# An antibody Fv against a bacterial ubiquitin-like domain

The target was a bacterial ubiquitin-like domain-containing protein. Its site comprised a face of β-strands, the adjoining loops and a glycine-rich C-terminal tail. All structures and binding effects described here came from prediction, and none from a laboratory test.

Target sequence: MNQHQHDSQNKMHLTILVDGIPKEEDFVSNLKVEEVIKMLLPPGEKQNWEKYILSDRENKLDTSKSLEDNGVKENDVLSLTQKDGGGGHLDF

Starting Fv: VH: QVQLVQSGAEVKKPGSSVKVSCKASGGTFRNYPVSWVRQAPGQGLEWMGGILPILDTINYAQKFQGRVTITADESTSTAYMELSSLRSEDTAVYYCAREAGPAGSVPEGMGVWGQGTLVTVSS VL: AIRMTQSPSSVSASVGDRVTITCRASQGLYRLLAWYQQKPGRAPKLLISTASYLHSGVPSRFSGGGSGRGFTLTISSLQLEDFATYYCQQTYSLPYTFGQGTKVEIK

Modelled complex:
Amino acid sequence: MNQHQHDSQNKMHLTILVDGIPKEEDFVSNLKVEEVIKMLLPPGEKQNWEKYILSDRENKLDTSKSLEDNGVKENDVLSLTQKDGGGGHLDF
Amino acid sequence: QVQLVQSGAEVKKPGSSVKVSCKASGGTFRNYPVSWVRQAPGQGLEWMGGILPILDTINYAQKFQGRVTITADESTSTAYMELSSLRSEDTAVYYCAREAGPAGSVPEGMGVWGQGTLVTVSS
Amino acid sequence: AIRMTQSPSSVSASVGDRVTITCRASQGLYRLLAWYQQKPGRAPKLLISTASYLHSGVPSRFSGGGSGRGFTLTISSLQLEDFATYYCQQTYSLPYTFGQGTKVEIK
């Protein structure tokens, strides 16, 4: 009962800007941000996940916490960027 | 608490140029995109172009390509917009506006606006 | 360039009314859409980003919704200070483009 209901409410739909390019993805709400970053990276880059930041507006998400524990909500727009990338925007 | 202060109103003759300044204070300048938006009397908002000061990356709306020049001076935290070959249709209030978030973050729109600079083009 | 179309062009409403403004884009934006309020003689003020995020200091009676090509701004209970023109703006790609504006008049 609880597990079935929890699973059906356990996903959130997000838009992630990966280097400024929008992607729509569904994630389990209690998935740790570290794992979300790994899922968004190409296979050869996943081992470098610590070089990346997942952000909600100007707020950097804590990679040791889940999406929901970071306060991420259904239909939020997040950004995946490199920590030392200098803040370059693809359009600017 | 960043503020954008623009240069004062100008009256110009057709065929001349105008250069409007936009000085940022009280906040970060170099890593936030700055846009120029104009508004003719009684009309809507029109994006002219913008600059990311740290990279000197500049983009212009096609309508203004060839007539507008946008620059930034990081040492004075000032952006500039110069519009040449002025016509009466260029009579408008010209705004500078900074993005709400820095480059590389989610584009949120223009969170901080200057007070506007009225440019009147008349014979 | 992405065309942005607002409707209605103007609306007259009484204090306490619910007002809904629609913005449509010529292509999908995901949720990359902002709303602004502009009072006469003043610079625009950013109200909402990414379709539904309400900026600090914006009254909670304002809300936004939609994705893709269709977006709404709703004022749940119109106040006298809400007399203004409202603009949507796509933040998806350069050149940035605005809707033509919706004038809200209070009776």
């Amino acid at each position: 009962m609880n597990q079935h209901q929890h699973d059906s409410q356990n996903k959130m739909h997000l838009t992630i800007l990966v280097d400024g390019i929008p992607k729509e993805e569904d994630f389990v709400s209690n998935l740790k941000v570290e794992e979300v970053i790994k899922m968004l990276l190409p296979p050869g880059e996943k081992q470098n996940w610590e070089k990346y930041i997942l952000s909600d507006r100007e707020n950097k998400l804590d990679t040791s916490k889940s999406l929901e524990d970071n306060g991420v909500k259904e239909n939020d727009v997040l950004s995946l960027t490199q920590k030392d990338g200098g803040g370059g925007h693809l359009d600017f | 608490q960043v503020q954008l202060v623009q240069s004062g109103a100008e009256v110009k003759k057709p065929g001349s140029s105008v250069k409007v300044s936009c000085k940022a204070s009280g906040g970060t300048f170099r890593n936030y995109p700055v846009s120029w938006v104009r508004q003719a009397p009684g009309q809507g908002l029109e994006w002219m172009g913008g600059i990311l000061p740290i990279l000197d990356t500049i983009n212009y709306a096609q309508k203004f390509q060839g007539r507008v020049t946008i620059t930034a001076d990081e040492s004075t935290s000032t952006a500039y917009m110069e519009l040449s070959s002025l016509r009466s249709e260029d009579t408008a209030v010209y705004y500078c506006a900074r993005e709400a978030g820095p480059a590389g973050s989610v584009p949120e729109g223009m969170g901080v606006w200057g007070q506007g600079t009225l440019v009147t083009v008349s014979s | 360039a992405i065309r942005m179309t607002q409707s209605p062009s103007s609306v007259s409403a009484s204090v306490g009314d619910r007002v809904t403004i629609t913005c449509r884009a010529s292509q999908g934006l995901y949720r990359l859409l902002a709303w602004y309020q502009q009072k006469p003689g003043r610079a625009p003020k950013l109200l909402i980003s990414t379709a539904s995020y309400l900026h600090s200091g914006v009254p909670s009676r304002f809300s936004g919704g939609g994705s893709g090509r269709g977006f709404t701004l709703t004022i749940s209970s119109l106040q006298l200070e809400d007399f203004a023109t409202y603009y949507c703006q796509q933040t998806y790609s350069l050149p940035y483009t605005f809707g033509q504006g919706t004038k809200v008049e209070i009776k």

Heavy- and light-chain residues carry the prefixes H: and L:, and unprefixed residues belong to the target. Numbering is sequential along each chain. Each candidate was made from, and compared with, the template, meaning the best design up to that point.

## CDR-H3 and its neighbours

It would seem that H:alanine 103 to isoleucine left predicted affinity far lower. The alanine had only grazed Gly87 and His89 in the tail, and the mutant could not be placed reliably. Isoleucine may have been too large for that space.

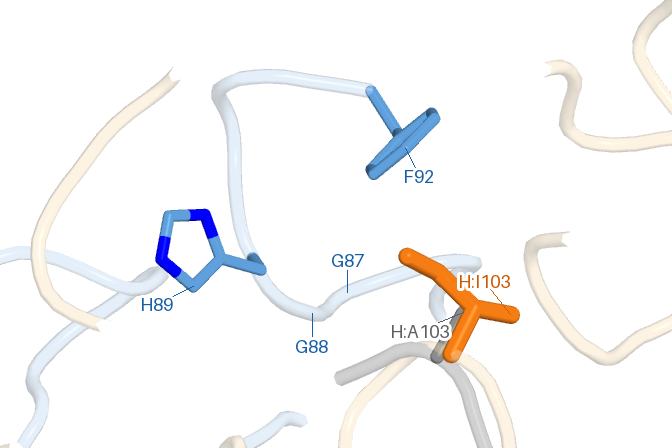
H:alanine 103 to isoleucine near Gly87, Gly88, His89 and Phe92, with the old side chain gray, the new one orange and target residues blue. The close-ups each come from a single predicted structure, whose polar contacts are dashed; only those that persist from model to model count as bonds in the text.

After H:valine 106 to tryptophan, L:leucine 94 to lysine and L:tyrosine 96 to valine, computed affinity was far lower. H:Val106 had nestled against Leu17, Val77, Leu78 and Ser79, while L:Leu94 met Asp91 and Phe92, and L:Tyr96 brushed Phe92. No convincing complex emerged. Crowding on the strands or poorer cover for Phe92 could have been responsible.

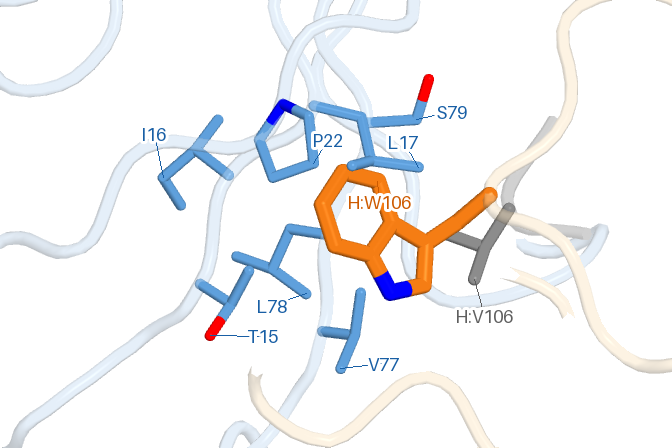
H:valine 106 to tryptophan, laid onto the template's pose, near Leu17, Val77, Leu78 and Ser79.

The candidate with H:proline 33 to valine, H:alanine 103 to valine and L:tyrosine 92 to leucine probably bound more tightly, by prediction, and became the template. H:Val33 kept the contact with Phe92, L:Leu92 kept that with Pro22, and H:Val103, smaller than isoleucine, skimmed Gly86 and Gly87. Elsewhere, H:Asn59 reached Phe92 and H:Pro107 reached His89. The tail may have sat more snugly, but no single mutation could be credited.

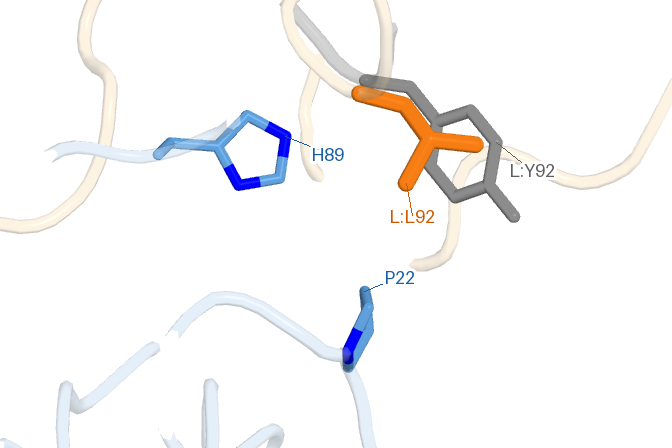
L:tyrosine 92 to leucine, shown with Pro22 and His89.

Together, H:tyrosine 32 to leucine, H:alanine 100 to proline and L:serine 49 to tyrosine rendered the binder far less potent in the model. Both heavy-chain residues had been marginal neighbours of Glu58, and framework L:Ser49 had no stable contact. The mutant's placement was uncertain, and such sparse contacts did not explain it, though proline or a bulky tyrosine might have distorted CDR-H3.

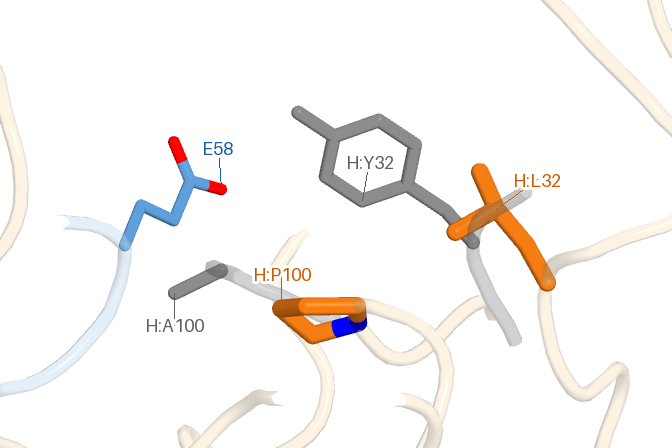
H:tyrosine 32 to leucine and H:alanine 100 to proline beside Glu58.

## The light-chain rim and the strand face

L:tyrosine 30 to methionine appeared to leave predicted affinity lower. The ring had rested against Thr15, Pro22 and Glu24. Methionine touched Pro22, Lys23 and Glu24 and made a backbone hydrogen bond to Thr15, but H:Gly104 and H:Val106 both lost Ser79, and H:Pro107 lost His89. A flexible chain here may have let the binder shift on the strands.

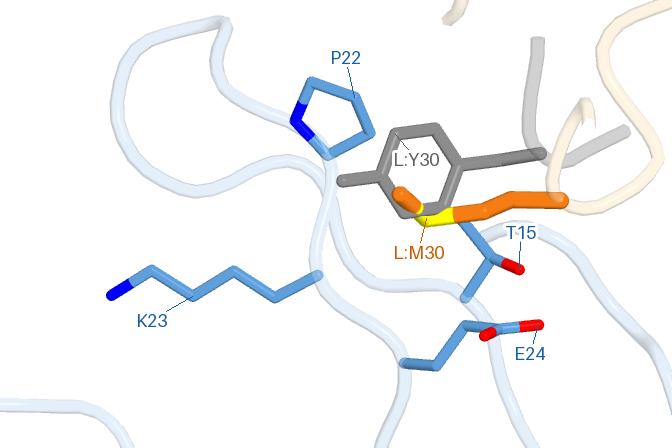
L:tyrosine 30 to methionine among Thr15, Pro22, Lys23 and Glu24.

After L:tyrosine 30 to phenylalanine, expected affinity was about the same, and tyrosine stayed. Phenylalanine retained Pro22 and Glu24, although the Thr15 contact and the one between H:Pro107 and His89 disappeared. Set beside methionine, this suggested that the flat ring mattered more than its hydroxyl.

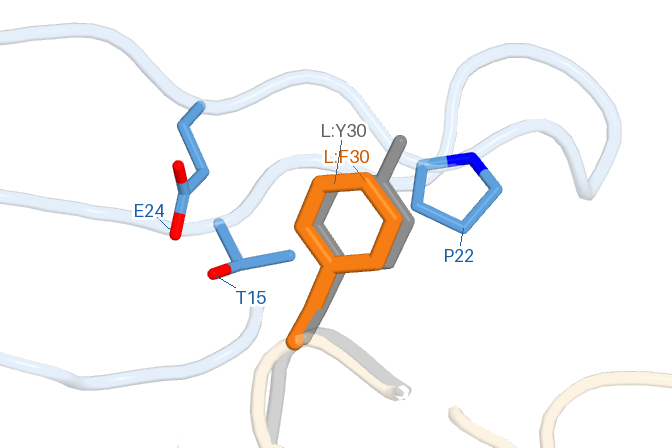
L:tyrosine 30 to phenylalanine with Thr15, Pro22 and Glu24.

L:tyrosine 53 to tryptophan was flagged as probably looser than the template in the prediction. Both rings lay against Arg57, as aromatics often do with arginine, so the contacts did not account for the loss.

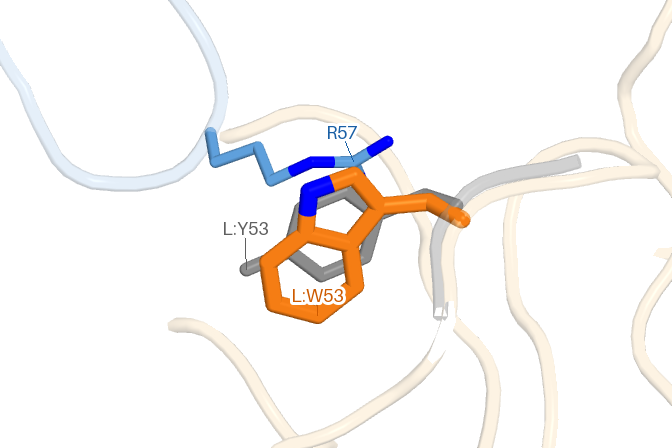
L:tyrosine 53 to tryptophan beside Arg57.

H:valine 106 to alanine made the binder a weaker predicted partner. Of Leu17, Val77, Leu78 and Ser79, alanine reached only Val77, and a new contact between H:Ser105 and Arg57 did not compensate. Valine's branched methyl groups had probably been burying this largely hydrophobic patch.

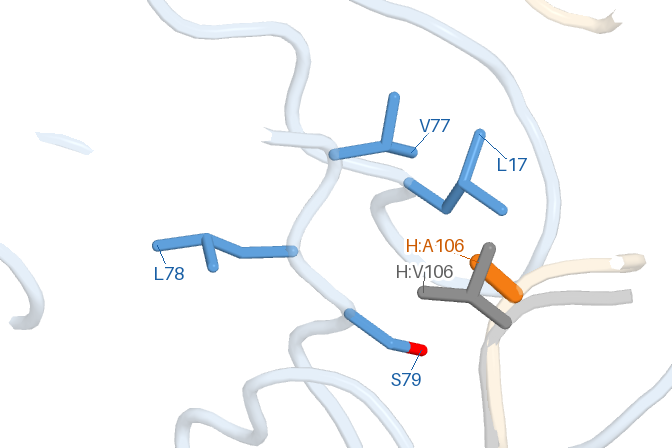
H:valine 106 to alanine facing Leu17, Val77, Leu78 and Ser79.

It would seem that H:threonine 57 to aspartate, H:proline 102 to threonine and H:glycine 104 to alanine left modelled affinity far lower. The original residues had, respectively, touched Phe92, touched Glu58 and hydrogen-bonded to Ser79 through the backbone. The candidate found no dependable binding mode. A charge beside Phe92 and a reshaped CDR-H3 were both plausible causes.

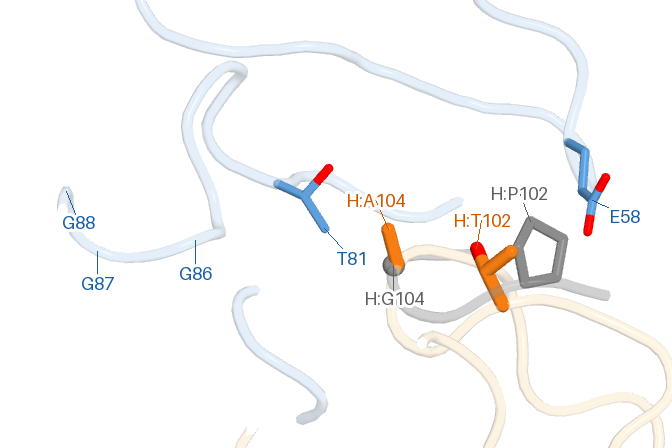
H:glycine 104 to alanine and H:proline 102 to threonine, with Glu58, Thr81 and Gly86 to Gly88.

After L:leucine 32 to isoleucine, computed affinity was lower. Leucine had lightly contacted Leu17, Pro22 and Val77, whereas isoleucine settled against Val77. H:Val106 gained Arg57 but lost Ser79, L:Leu94 traded Leu90 for Asp91, and L:Tyr96 also lost Leu90. Moving the branch toward the backbone may have nudged the whole interface.

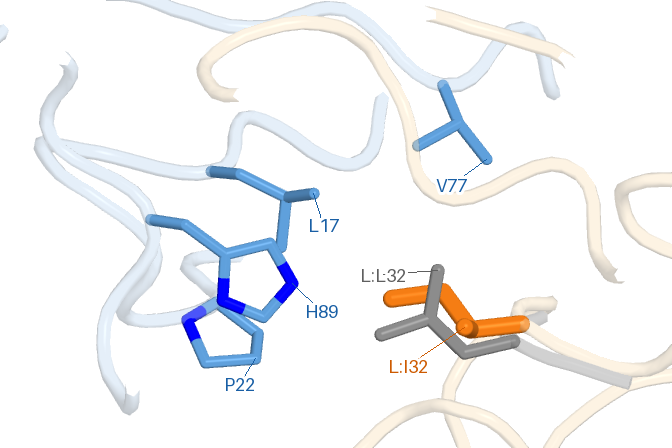
L:leucine 32 to isoleucine, shown with Leu17, Pro22, Val77 and His89.

## The C-terminal tail

H:leucine 55 to arginine came out as probably tighter in the model and was carried forward. Leucine had made no lasting contact, but arginine hydrogen-bonded to the backbone of Gly85, Gly87 and Phe92. His89 lost H:Pro107 while gaining H:Val103 and hydrogen bonds from H:Glu99 and the H:Gly104 backbone. A glycine-rich stretch offers mainly backbone oxygens, and a long side chain with several donors probably gathered them together.

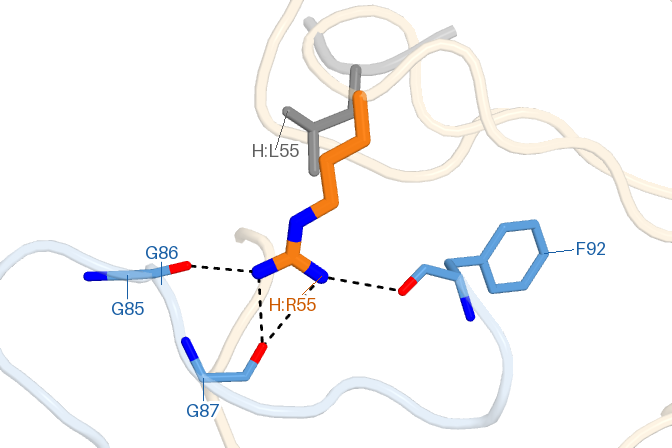
H:leucine 55 to arginine with Gly85, Gly86, Gly87 and Phe92.

H:glutamate 99 to asparagine rendered the binder neither more nor less potent by prediction, so glutamate remained. The shorter, neutral residue gave up the hydrogen bond to His89, which also lost H:Val103 and H:Gly104, while L:Leu94 moved from Leu90 to Asp91. These links to His89 apparently contributed little on balance.

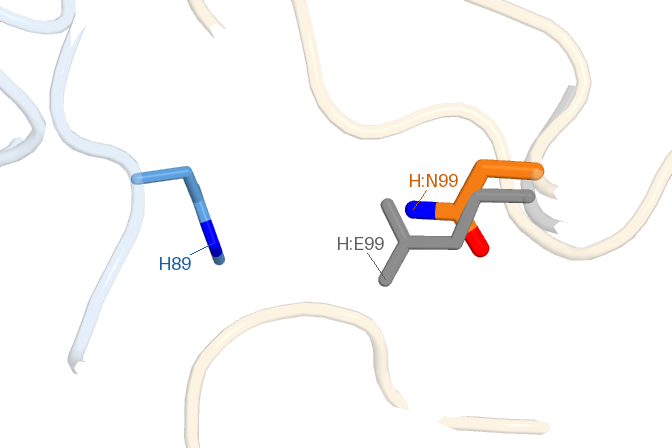
H:glutamate 99 to asparagine near His89.

The combination of H:glycine 104 to tyrosine, L:tyrosine 30 to methionine and L:leucine 32 to methionine seemed to leave predicted affinity far lower. H:Tyr104 kept the backbone bond to Ser79 but lost those to Gly86 and His89. L:Met30 added Lys23 to the ring's former contacts, and L:Met32 leaned on Leu17. Although H:Val103 gained backbone bonds to Gly88 and His89, H:Arg55 released Gly87, and L:Leu94 and L:Tyr96 released Leu90. The new tyrosine may have displaced the tail, but L:Met30 had already been unfavorable alone.

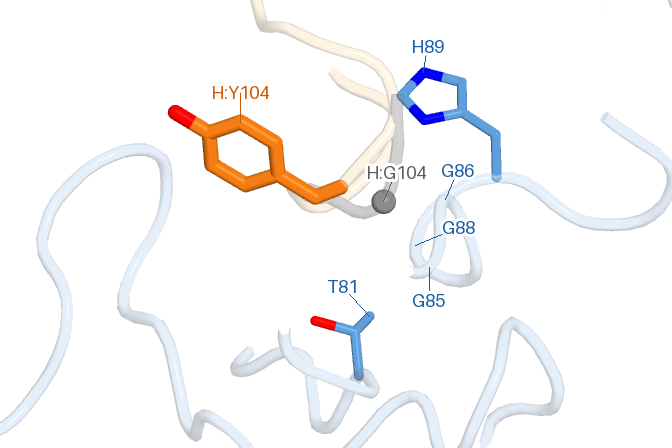
H:glycine 104 to tyrosine with Thr81, Gly85, Gly86, Gly88 and His89.

## The Arg57 loop and adjacent strands

After H:glycine 101 to leucine, expected affinity was higher, and this candidate became the template. Glycine had offered no consistent contact, whereas leucine lay against Arg57 and Glu58. His89 gained H:Val33 and lost its bond to H:Gly104. Leucine probably filled a gap along the aliphatic stems of the two charged residues, and may also have stiffened CDR-H3.

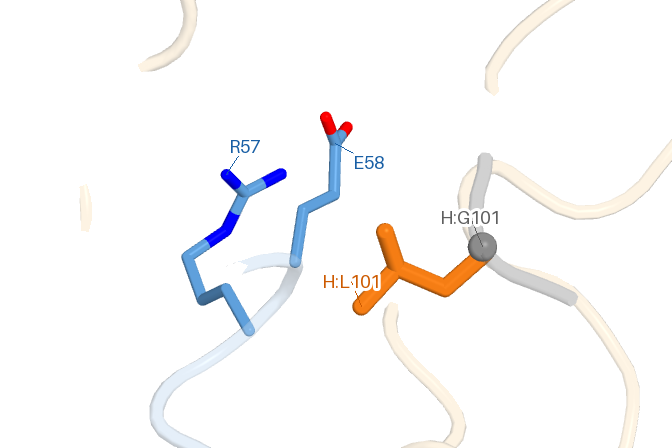
H:glycine 101 to leucine beside Arg57 and Glu58.

The candidate with H:glycine 104 to alanine, H:serine 105 to asparagine and H:valine 106 to isoleucine was probably looser, as modelled. H:Asn105 hydrogen-bonded to the backbone of Arg57, a residue serine had only brushed. However, H:Ala104 lacked the Ser79 bond and H:Ile106 missed Leu78. H:Val33 also lost His89, H:Arg55 lost Gly87 and L:Arg31 lost Val77. The enlarged loop tip may have seated poorly, though the three effects could not be separated.

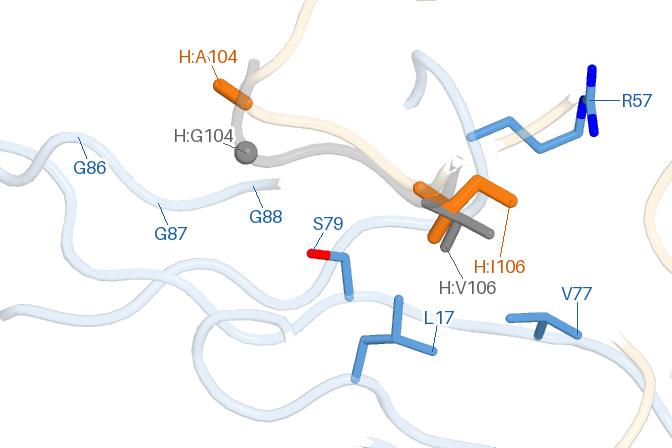
H:valine 106 to isoleucine and H:glycine 104 to alanine, with Leu17, Arg57, Val77, Ser79 and Gly86 to Gly88.

## The assembled interface

The best design carried H:Val33, H:Arg55, H:Leu101, H:Val103 and L:Leu92. Its interface was confidently modelled, and its predicted binding was far better than that of the starting Fv.

Final Fv: VH: QVQLVQSGAEVKKPGSSVKVSCKASGGTFRNYVVSWVRQAPGQGLEWMGGILPIRDTINYAQKFQGRVTITADESTSTAYMELSSLRSEDTAVYYCAREALPVGSVPEGMGVWGQGTLVTVSS VL: AIRMTQSPSSVSASVGDRVTITCRASQGLYRLLAWYQQKPGRAPKLLISTASYLHSGVPSRFSGGGSGRGFTLTISSLQLEDFATYYCQQTLSLPYTFGQGTKVEIK

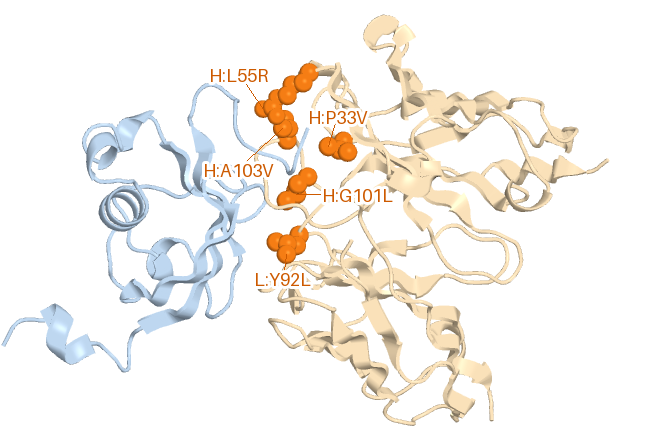
The final complex, with the target pale blue, the binder pale orange and the side chains that differ from the start as orange spheres.

## What the target wants from a binder

On the strands, the predictions favored a compact branched residue, H:Val106, over Leu17, Val77, Leu78 and Ser79, with H:Gly104 bonding to Ser79 through its backbone. At the rim, they favored tyrosine or phenylalanine at L:30 against Pro22 and Glu24, and leucine at L:32.

Around Arg57 and Glu58, the model preferred the nonpolar bulk of H:Leu101, with L:Tyr53 and a salt bridge from H:Glu108 also engaging Arg57. For the tail it preferred a long hydrogen-bond donor, H:Arg55, while H:Val33, H:Leu52, H:Thr57 and L:Leu94 surrounded Phe92. The hydrogen bond from H:Glu99 to His89 looked optional.

The predictions argued against isoleucine at H:103 or L:32, alanine at H:106, methionine at L:30 and tryptophan at L:53. Every candidate that replaced H:Gly104 or enlarged H:Val106 also fared worse, although those mutations were only ever tried alongside others.